The target was large ribosomal subunit protein uL29, from the Patescibacteria group.

Target sequence: MMNPKDLIQKQHDELTRLAAELSADIRDLRFKVATRQNAKVRMLRNAKKDLARVLTALTQKKPTTHPHV

Starting minibinder: MSKEERKKKLLKELTKVGKKVVKKVIKEVKGVDDSELIAEVIARAAKIVEELVDIFGDDPEGAEEDAVEVLEEQKEFLKERLRERLAAKQ

Structure prediction before any mutation:
Amino acid sequence: MMNPKDLIQKQHDELTRLAAELSADIRDLRFKVATRQNAKVRMLRNAKKDLARVLTALTQKKPTTHPHV
Amino acid sequence: MSKEERKKKLLKELTKVGKKVVKKVIKEVKGVDDSELIAEVIARAAKIVEELVDIFGDDPEGAEEDAVEVLEEQKEFLKERLRERLAAKQ
Repeated sequence: MMNPKDLIQKQHDELTRLAAELSADIRDLRFKVATRQNAKVRMLRNAKKDLARVLTALTQKKPTTHPHV
Repeated sequence: MSKEERKKKLLKELTKVGKKVVKKVIKEVKGVDDSELIAEVIARAAKIVEELVDIFGDDPEGAEEDAVEVLEEQKEFLKERLRERLAAKQ
């Protein structure tokens, strides 16, 4: 499970790579859960939360639209 | 309940939680009395809520609790952005 404070410090390219890795992990975990590997259900749920953390961190690192300067 | 109805319900709940998060951000960052900066925090929180609805909106159970957990964690990002904006306006 990722620490939100560590995500604040990460660069955009690191977060992009983490998002891709988590997406691949989730794809694998969904297959394992679909084939009745029940021990992976908690892992899938946790991986999805981690992806959400990374994707929202990426969104927050973008500048706000329309600065007034 | 249809997927659209689940997404609307999730959006409504996350908007409610997002408002609480914004209040905490403004309380915890000193010197925030500027309506433009407050509006910026609200806009960022709304974008986060939209992202979380997109991520969790198709999940049938437990998704609301997970989405709320992630949204509350975003408080630290919002505080850091608000502090940066305060420094830039001086």

Every structure and every verdict on binding here came from prediction, not measurement.

## Design 1: I48V and E69V

The starting binder was our first template, the best design so far. Its Ile48 rested against target Gln60, and its Glu69 formed salt bridges with target Lys49 and Arg53. Scoring of I48V with E69V placed predicted binding about level with the template, which stayed. Val48 reached target Thr56 and Gln60, while Val69 only grazed Arg53, suggesting those bridges were dispensable here.

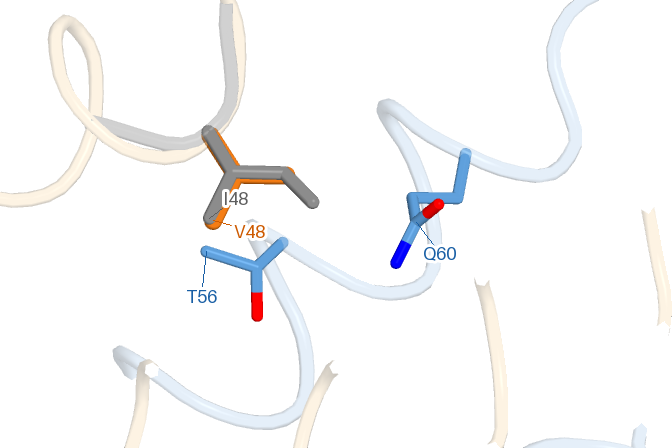
I48V beside target Thr56 and Gln60, with the old side chain gray, the new one orange and target residues blue. In every panel, a dashed line is a polar contact in that particular model; some don't hold up in repeat predictions, and the text doesn't count them.

## Design 2: R44K, I55P and V70N

Binder Arg44 touched target Thr64, Ile55 met Ala52 and Leu55, and Val70 nestled among Lys49, Ala52 and Arg53. What these edits did, basically, was sharply reduce predicted binding. No reliable arrangement of the complex emerged. Proline may have disrupted the binder's second helix, and asparagine may have suited a snug nonpolar site poorly.

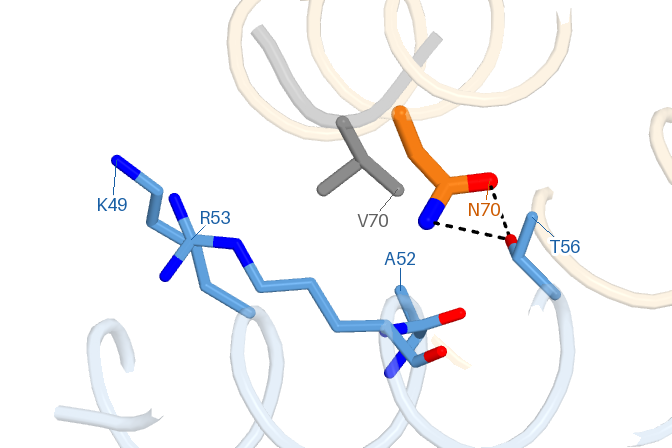
V70N with target Lys49, Ala52, Arg53 and Thr56.

## Design 3: E51N, F77Y and R81Q

Binder Glu51 touched target Thr59, Phe77 covered Leu7, Ile8, Ala57 and Gln60, and Arg81 skimmed the region around Gln60. Engineered into the template, these edits roughly preserved predicted binding and were not kept. Asn51 met target Leu55, Tyr77 met Ile8, Thr56 and Gln60, and Gln81 stayed marginal. These positions seemed able to trade partners.

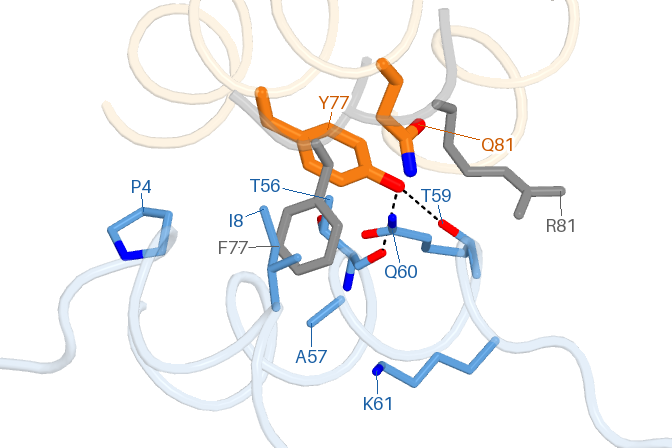
F77Y and R81Q near target Ile8, Thr56 and Gln60.

## Design 4: D66L and R81M

Asp66, in the binder's third helix, formed salt bridges with target Arg45 and Lys49, whereas Arg81 hardly engaged. Given these edits, the variant was expected to fall far short of the template. It could not be placed with confidence. Losing an acid beside two positive side chains seemed the likelier cause, though neither edit was tested alone.

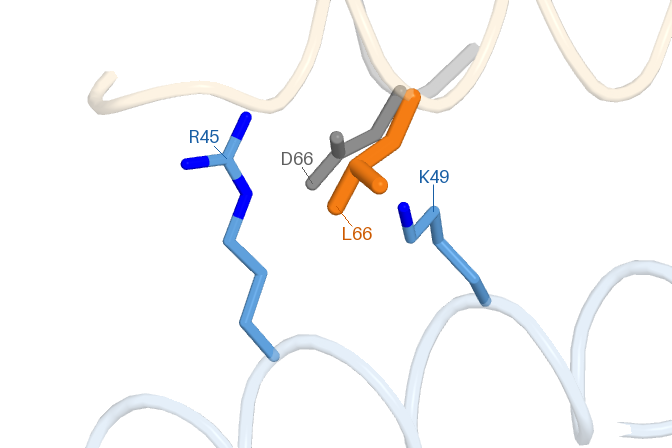
D66L laid onto the earlier pose, beside target Arg45 and Lys49.

## Design 5: F77Y and L78E

Binder Phe77 lay against target Leu7, Ile8, Ala57 and Gln60, and Leu78 brushed Gln60. With these edits, the complex was predicted to form about as readily, so the template stood. Tyr77 contacted target Pro4, Lys5 and Ile8 and hydrogen-bonded to the Lys5 backbone, while Glu78 remained peripheral. Gains and losses apparently balanced.

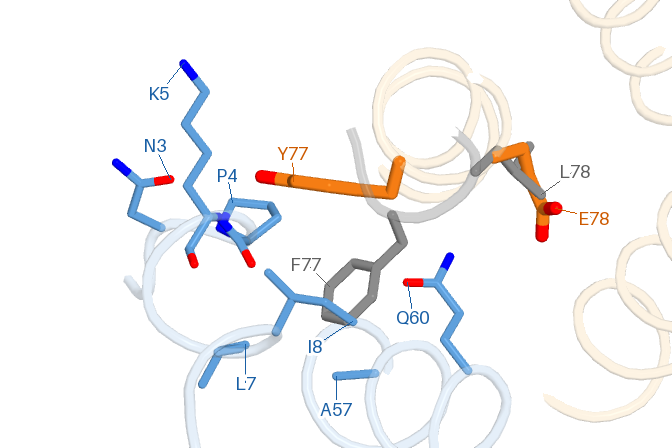
F77Y and L78E near target Pro4, Lys5, Ile8 and Gln60.

## Design 6: K47P and L52K

In the binder's second helix, Lys47 touched target Thr59 and Leu52 touched Thr56. Carrying these edits, the binder was predicted to bind less readily. Pro47 made no lasting contact, Lys52 hydrogen-bonded to target Thr56 and the Ala52 backbone, and the binder shifted. New hydrogen bonds perhaps could not repay a strained helix or a partly buried charge.

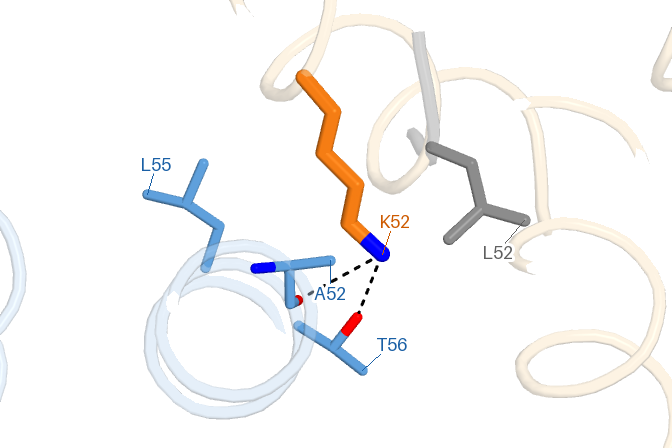
L52K near target Ala52, Leu55 and Thr56, with the old binder laid onto the new pose.

## Design 7: V70D and Q74L

Binder Val70 sat against target Lys49, Ala52 and Arg53, and Gln74 hydrogen-bonded to Thr56 and Gln60. Scoring put this pair's predicted binding far below the template's, with no dependable docking. Positive neighbours might seem to invite an acid, but position 70 probably faced their hydrocarbon stems. Leucine also lacked glutamine's hydrogen-bonding side chain.

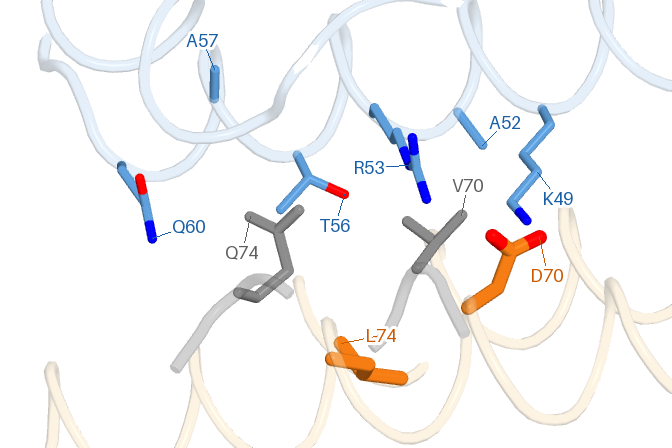
V70D and Q74L with target Lys49, Ala52, Arg53, Thr56 and Gln60.

## Design 8: D59E and D66Q

Asp59, in a binder loop, paired with target Lys48, and Asp66 with Arg45 and Lys49. The basic effect of these edits was to reduce predicted binding. Glu59 kept its salt bridge, while Gln66 still touched its partners without pairing charges. That pointed toward the charge at 66, although some packing elsewhere also disappeared.

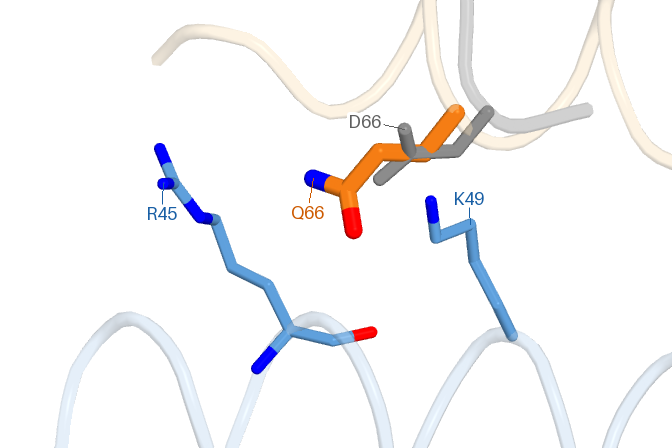
D66Q beside target Arg45 and Lys49.

## Design 9: G62Y, V70I and F77T

Binder loop residue Gly62 scarcely reached target Arg45, Val70 met Lys49, Ala52 and Arg53, and Phe77 covered the patch around Ile8. Built into the template, these edits tightened predicted binding, and this became the new template.

Tyr62 now leaned on target Arg45, Ile70 kept valine's partners, and Thr77 retained Ile8 and Gln60. Binder Asp59 also gained a salt bridge to target Arg30. The added ring and fuller packing at 70 plausibly helped, but their contributions could not be separated.

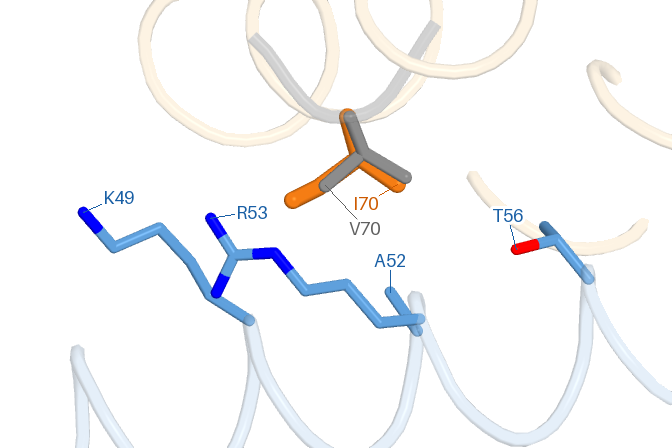
V70I among target Lys49, Ala52, Arg53 and Thr56.

## Design 10: D59Q, D66W and I70Y

Binder Asp59 now paired with target Arg30 and Lys48, Asp66 paired with Arg45, and Ile70 sat by Ala52. With these edits, the variant was expected to bind far more weakly than the template. No convincing complex formed in the model. Removing two acids while crowding in two large rings probably spoiled both charge matching and fit.

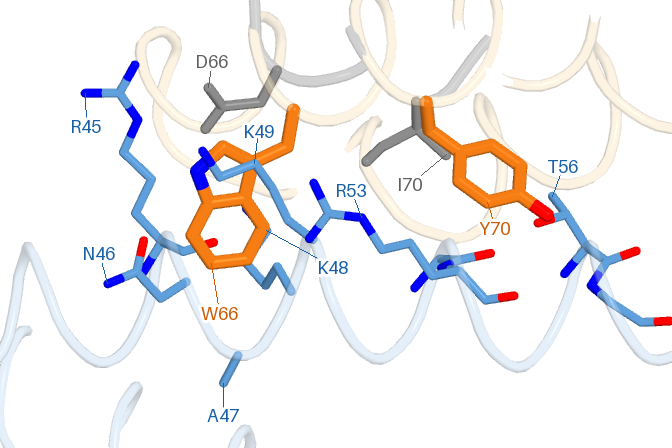
I70Y and D66W laid onto the earlier pose, near target Arg45, Lys49, Ala52 and Arg53.

## Design 11: I48A and E73N

Binder Ile48 touched target Thr56 and Gln60, while Glu73 touched Pro4 and bridged to Arg53. After these edits, the complex was predicted to form less readily. Neither new residue held a steady contact. Both were presumably too short, and asparagine offered arginine no opposite charge.

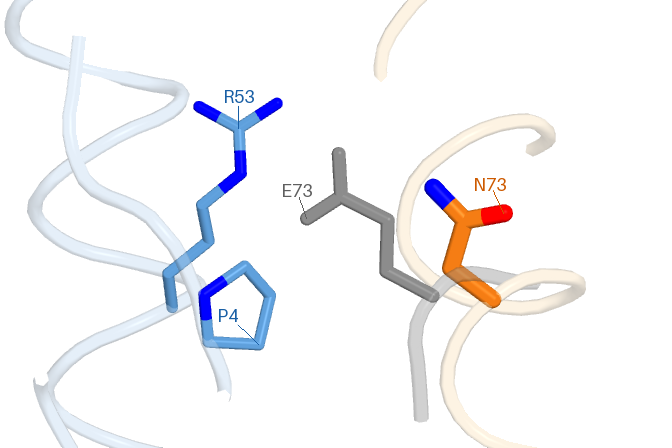
E73N with target Pro4 and Arg53.

## Design 12: E69F and Q74L

Binder Glu69 bridged to target Lys49 and Arg53, and Gln74 hydrogen-bonded to Thr56 and Gln60. So edited, the binder was predicted to bind much less readily. It sat differently, with Phe69 against target Arg45, Lys48 and Lys49, and Leu74 against Ala52. Since valine at 69 had been tolerated, the bulky ring or Leu74 seemed more suspect than the lost bridges.

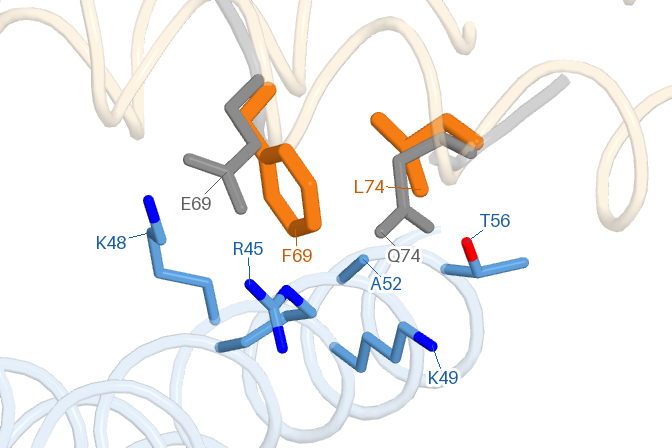
E69F and Q74L near target Arg45, Lys48, Lys49 and Ala52, with the old binder laid onto the new pose.

## Design 13: E51R, E73R and L78Y

Binder Glu51 hydrogen-bonded to target Thr59, Glu73 paired with Arg53, and Leu78 touched Gln60. Scoring placed this trio far below the template in predicted binding. Its position on the target was uncertain, but repulsion between binder Arg73 and target Arg53 was a plausible contributor.

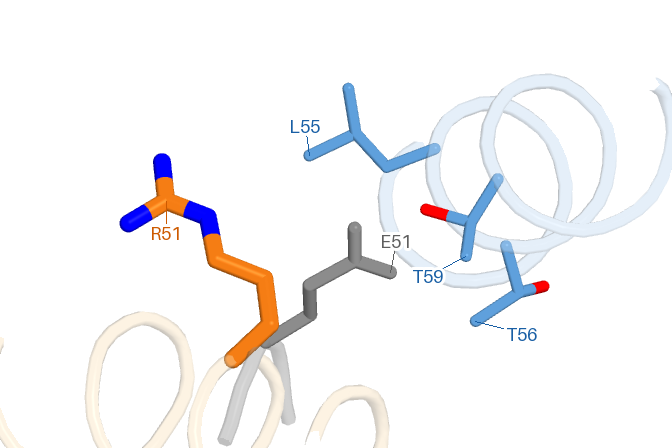
E51R laid onto the earlier pose, near target Leu55, Thr56 and Thr59.

## Design 14: R44Q and A45I

Binder Arg44 touched target Gln60 and hydrogen-bonded to Thr64, while Ala45 had no stable partner. What this pair did was boost predicted binding, making it the new template. Gln44 hydrogen-bonded to the target's Gln60 backbone, and binder Ile55 gained contact with target Lys48 and Leu51. Shedding positive charge may have suited this basic target. Binder Ile45 still had no partner, so contacts did not explain any part it played.

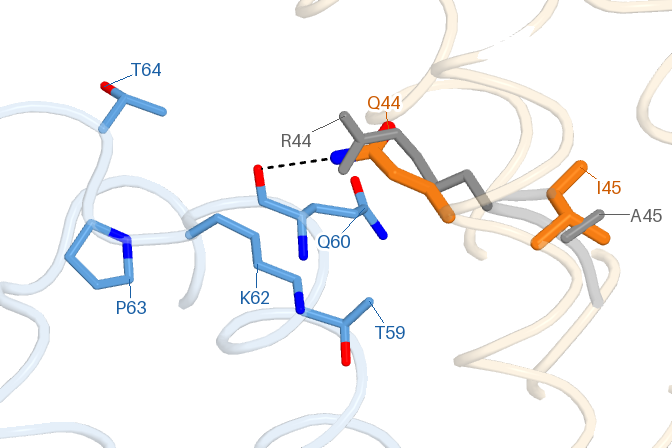
R44Q and A45I near target Gln60, Lys62 and Thr64.

## Design 15: E51K and Q74G

Binder Glu51 touched target Leu55 and hydrogen-bonded to Thr59, while Gln74 bonded to Thr56 and Gln60. Given these edits, the variant was expected to surpass the template in binding, and it took over that role.

Lys51 kept the contact with target Leu55, and the Gly74 backbone hydrogen-bonded to Gln60. Elsewhere, binder Glu40 gained a salt bridge to target Lys62, and Gln44 a hydrogen bond to Gln60. Removing the side chain at 74 may have let the helices settle around target Gln60, as leucine perhaps could not.

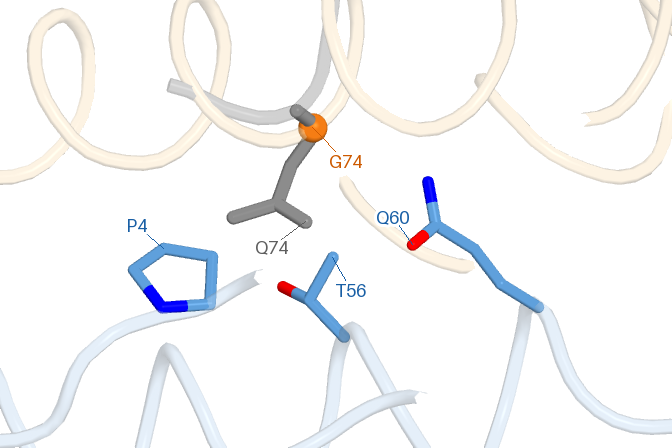
Q74G with target Pro4, Thr56 and Gln60.

## Design 16: I48V and K89L

Binder Ile48 rested on target Thr56 and Thr59, and Lys89 had no regular contact. With these edits, the complex was predicted to form about as readily, and the template stayed. Val48 kept both partners and Leu89 found none. Once again, valine seemed large enough at 48.

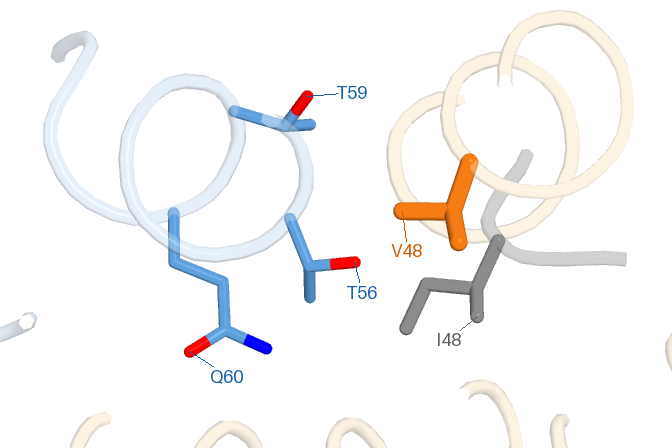
I48V beside target Thr56, Thr59 and Gln60.

## Design 17: F56I and Y62W

Binder Phe56 lay across target Lys48, Lys49 and Ala52, and Tyr62 against Arg45. Bearing these edits, the binder was predicted to bind far less readily. There was no trustworthy structure to inspect. Isoleucine may have lacked the ring's broad surface, or tryptophan may have been too large for the loop site.

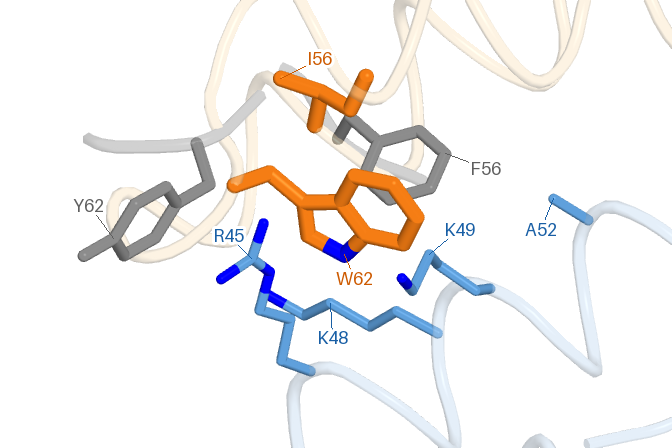
Y62W and F56I near target Arg45, Lys48, Lys49 and Ala52.

## Design 18: K51V and D66E

Binder Lys51 touched target Leu55, while Asp66 touched Lys49 and bridged to Arg45. Introduced into the template, these edits greatly loosened predicted binding. Val51 still met target Leu55, but Glu66 kept only Lys49, and polar links from binder Glu40 and Gln44 vanished. Length as well as charge seemed to matter at 66, though valine, a poor helix former, may have contributed.

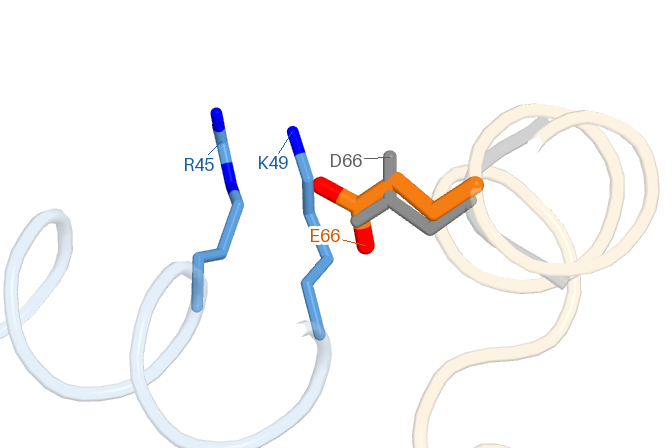
D66E beside target Arg45 and Lys49.

## What the predictions favored

Design 15 was the best overall, with far better predicted binding than the start. It carried R44Q, A45I, E51K, G62Y, V70I, Q74G and F77T.

Final sequence: MSKEERKKKLLKELTKVGKKVVKKVIKEVKGVDDSELIAEVIAQIAKIVEKLVDIFGDDPEYAEEDAVEILEEGKETLKERLRERLAAKQ

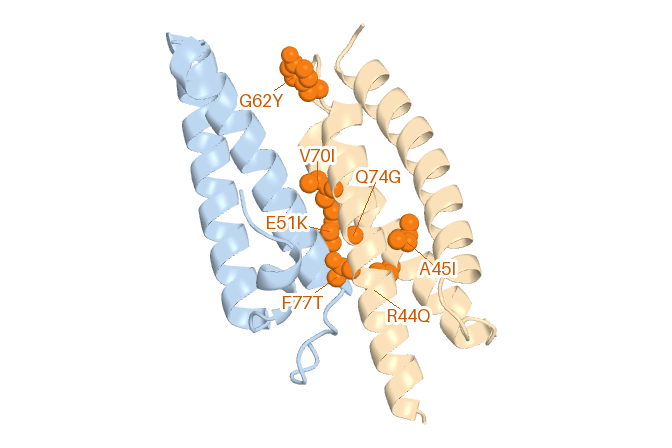
The final complex, with the target pale blue, the binder pale orange and side chains that differ from the start as orange spheres.

So what did this target want? Edits always came in groups, so each lesson was an inference. The predictions favored a nonpolar centre, with binder Ile55, Phe56 and Ile70 around target Ala52, and isoleucine or valine at 48 beside Thr56. Around it they favored binder acids facing target bases: Asp59 toward Lys48, Glu73 toward Arg53, and especially Asp66 toward Arg45, since every design replacing it lost ground.

They also favored binder tyrosine at 62 against target Arg45, and glutamine at 44 with glycine at 74 around target Gln60, while position 77 accepted either a ring or threonine. They disfavored designs with proline in the second helix, polar or bulky residues at 70, leucine at 74, or a lost or reversed charge at 73.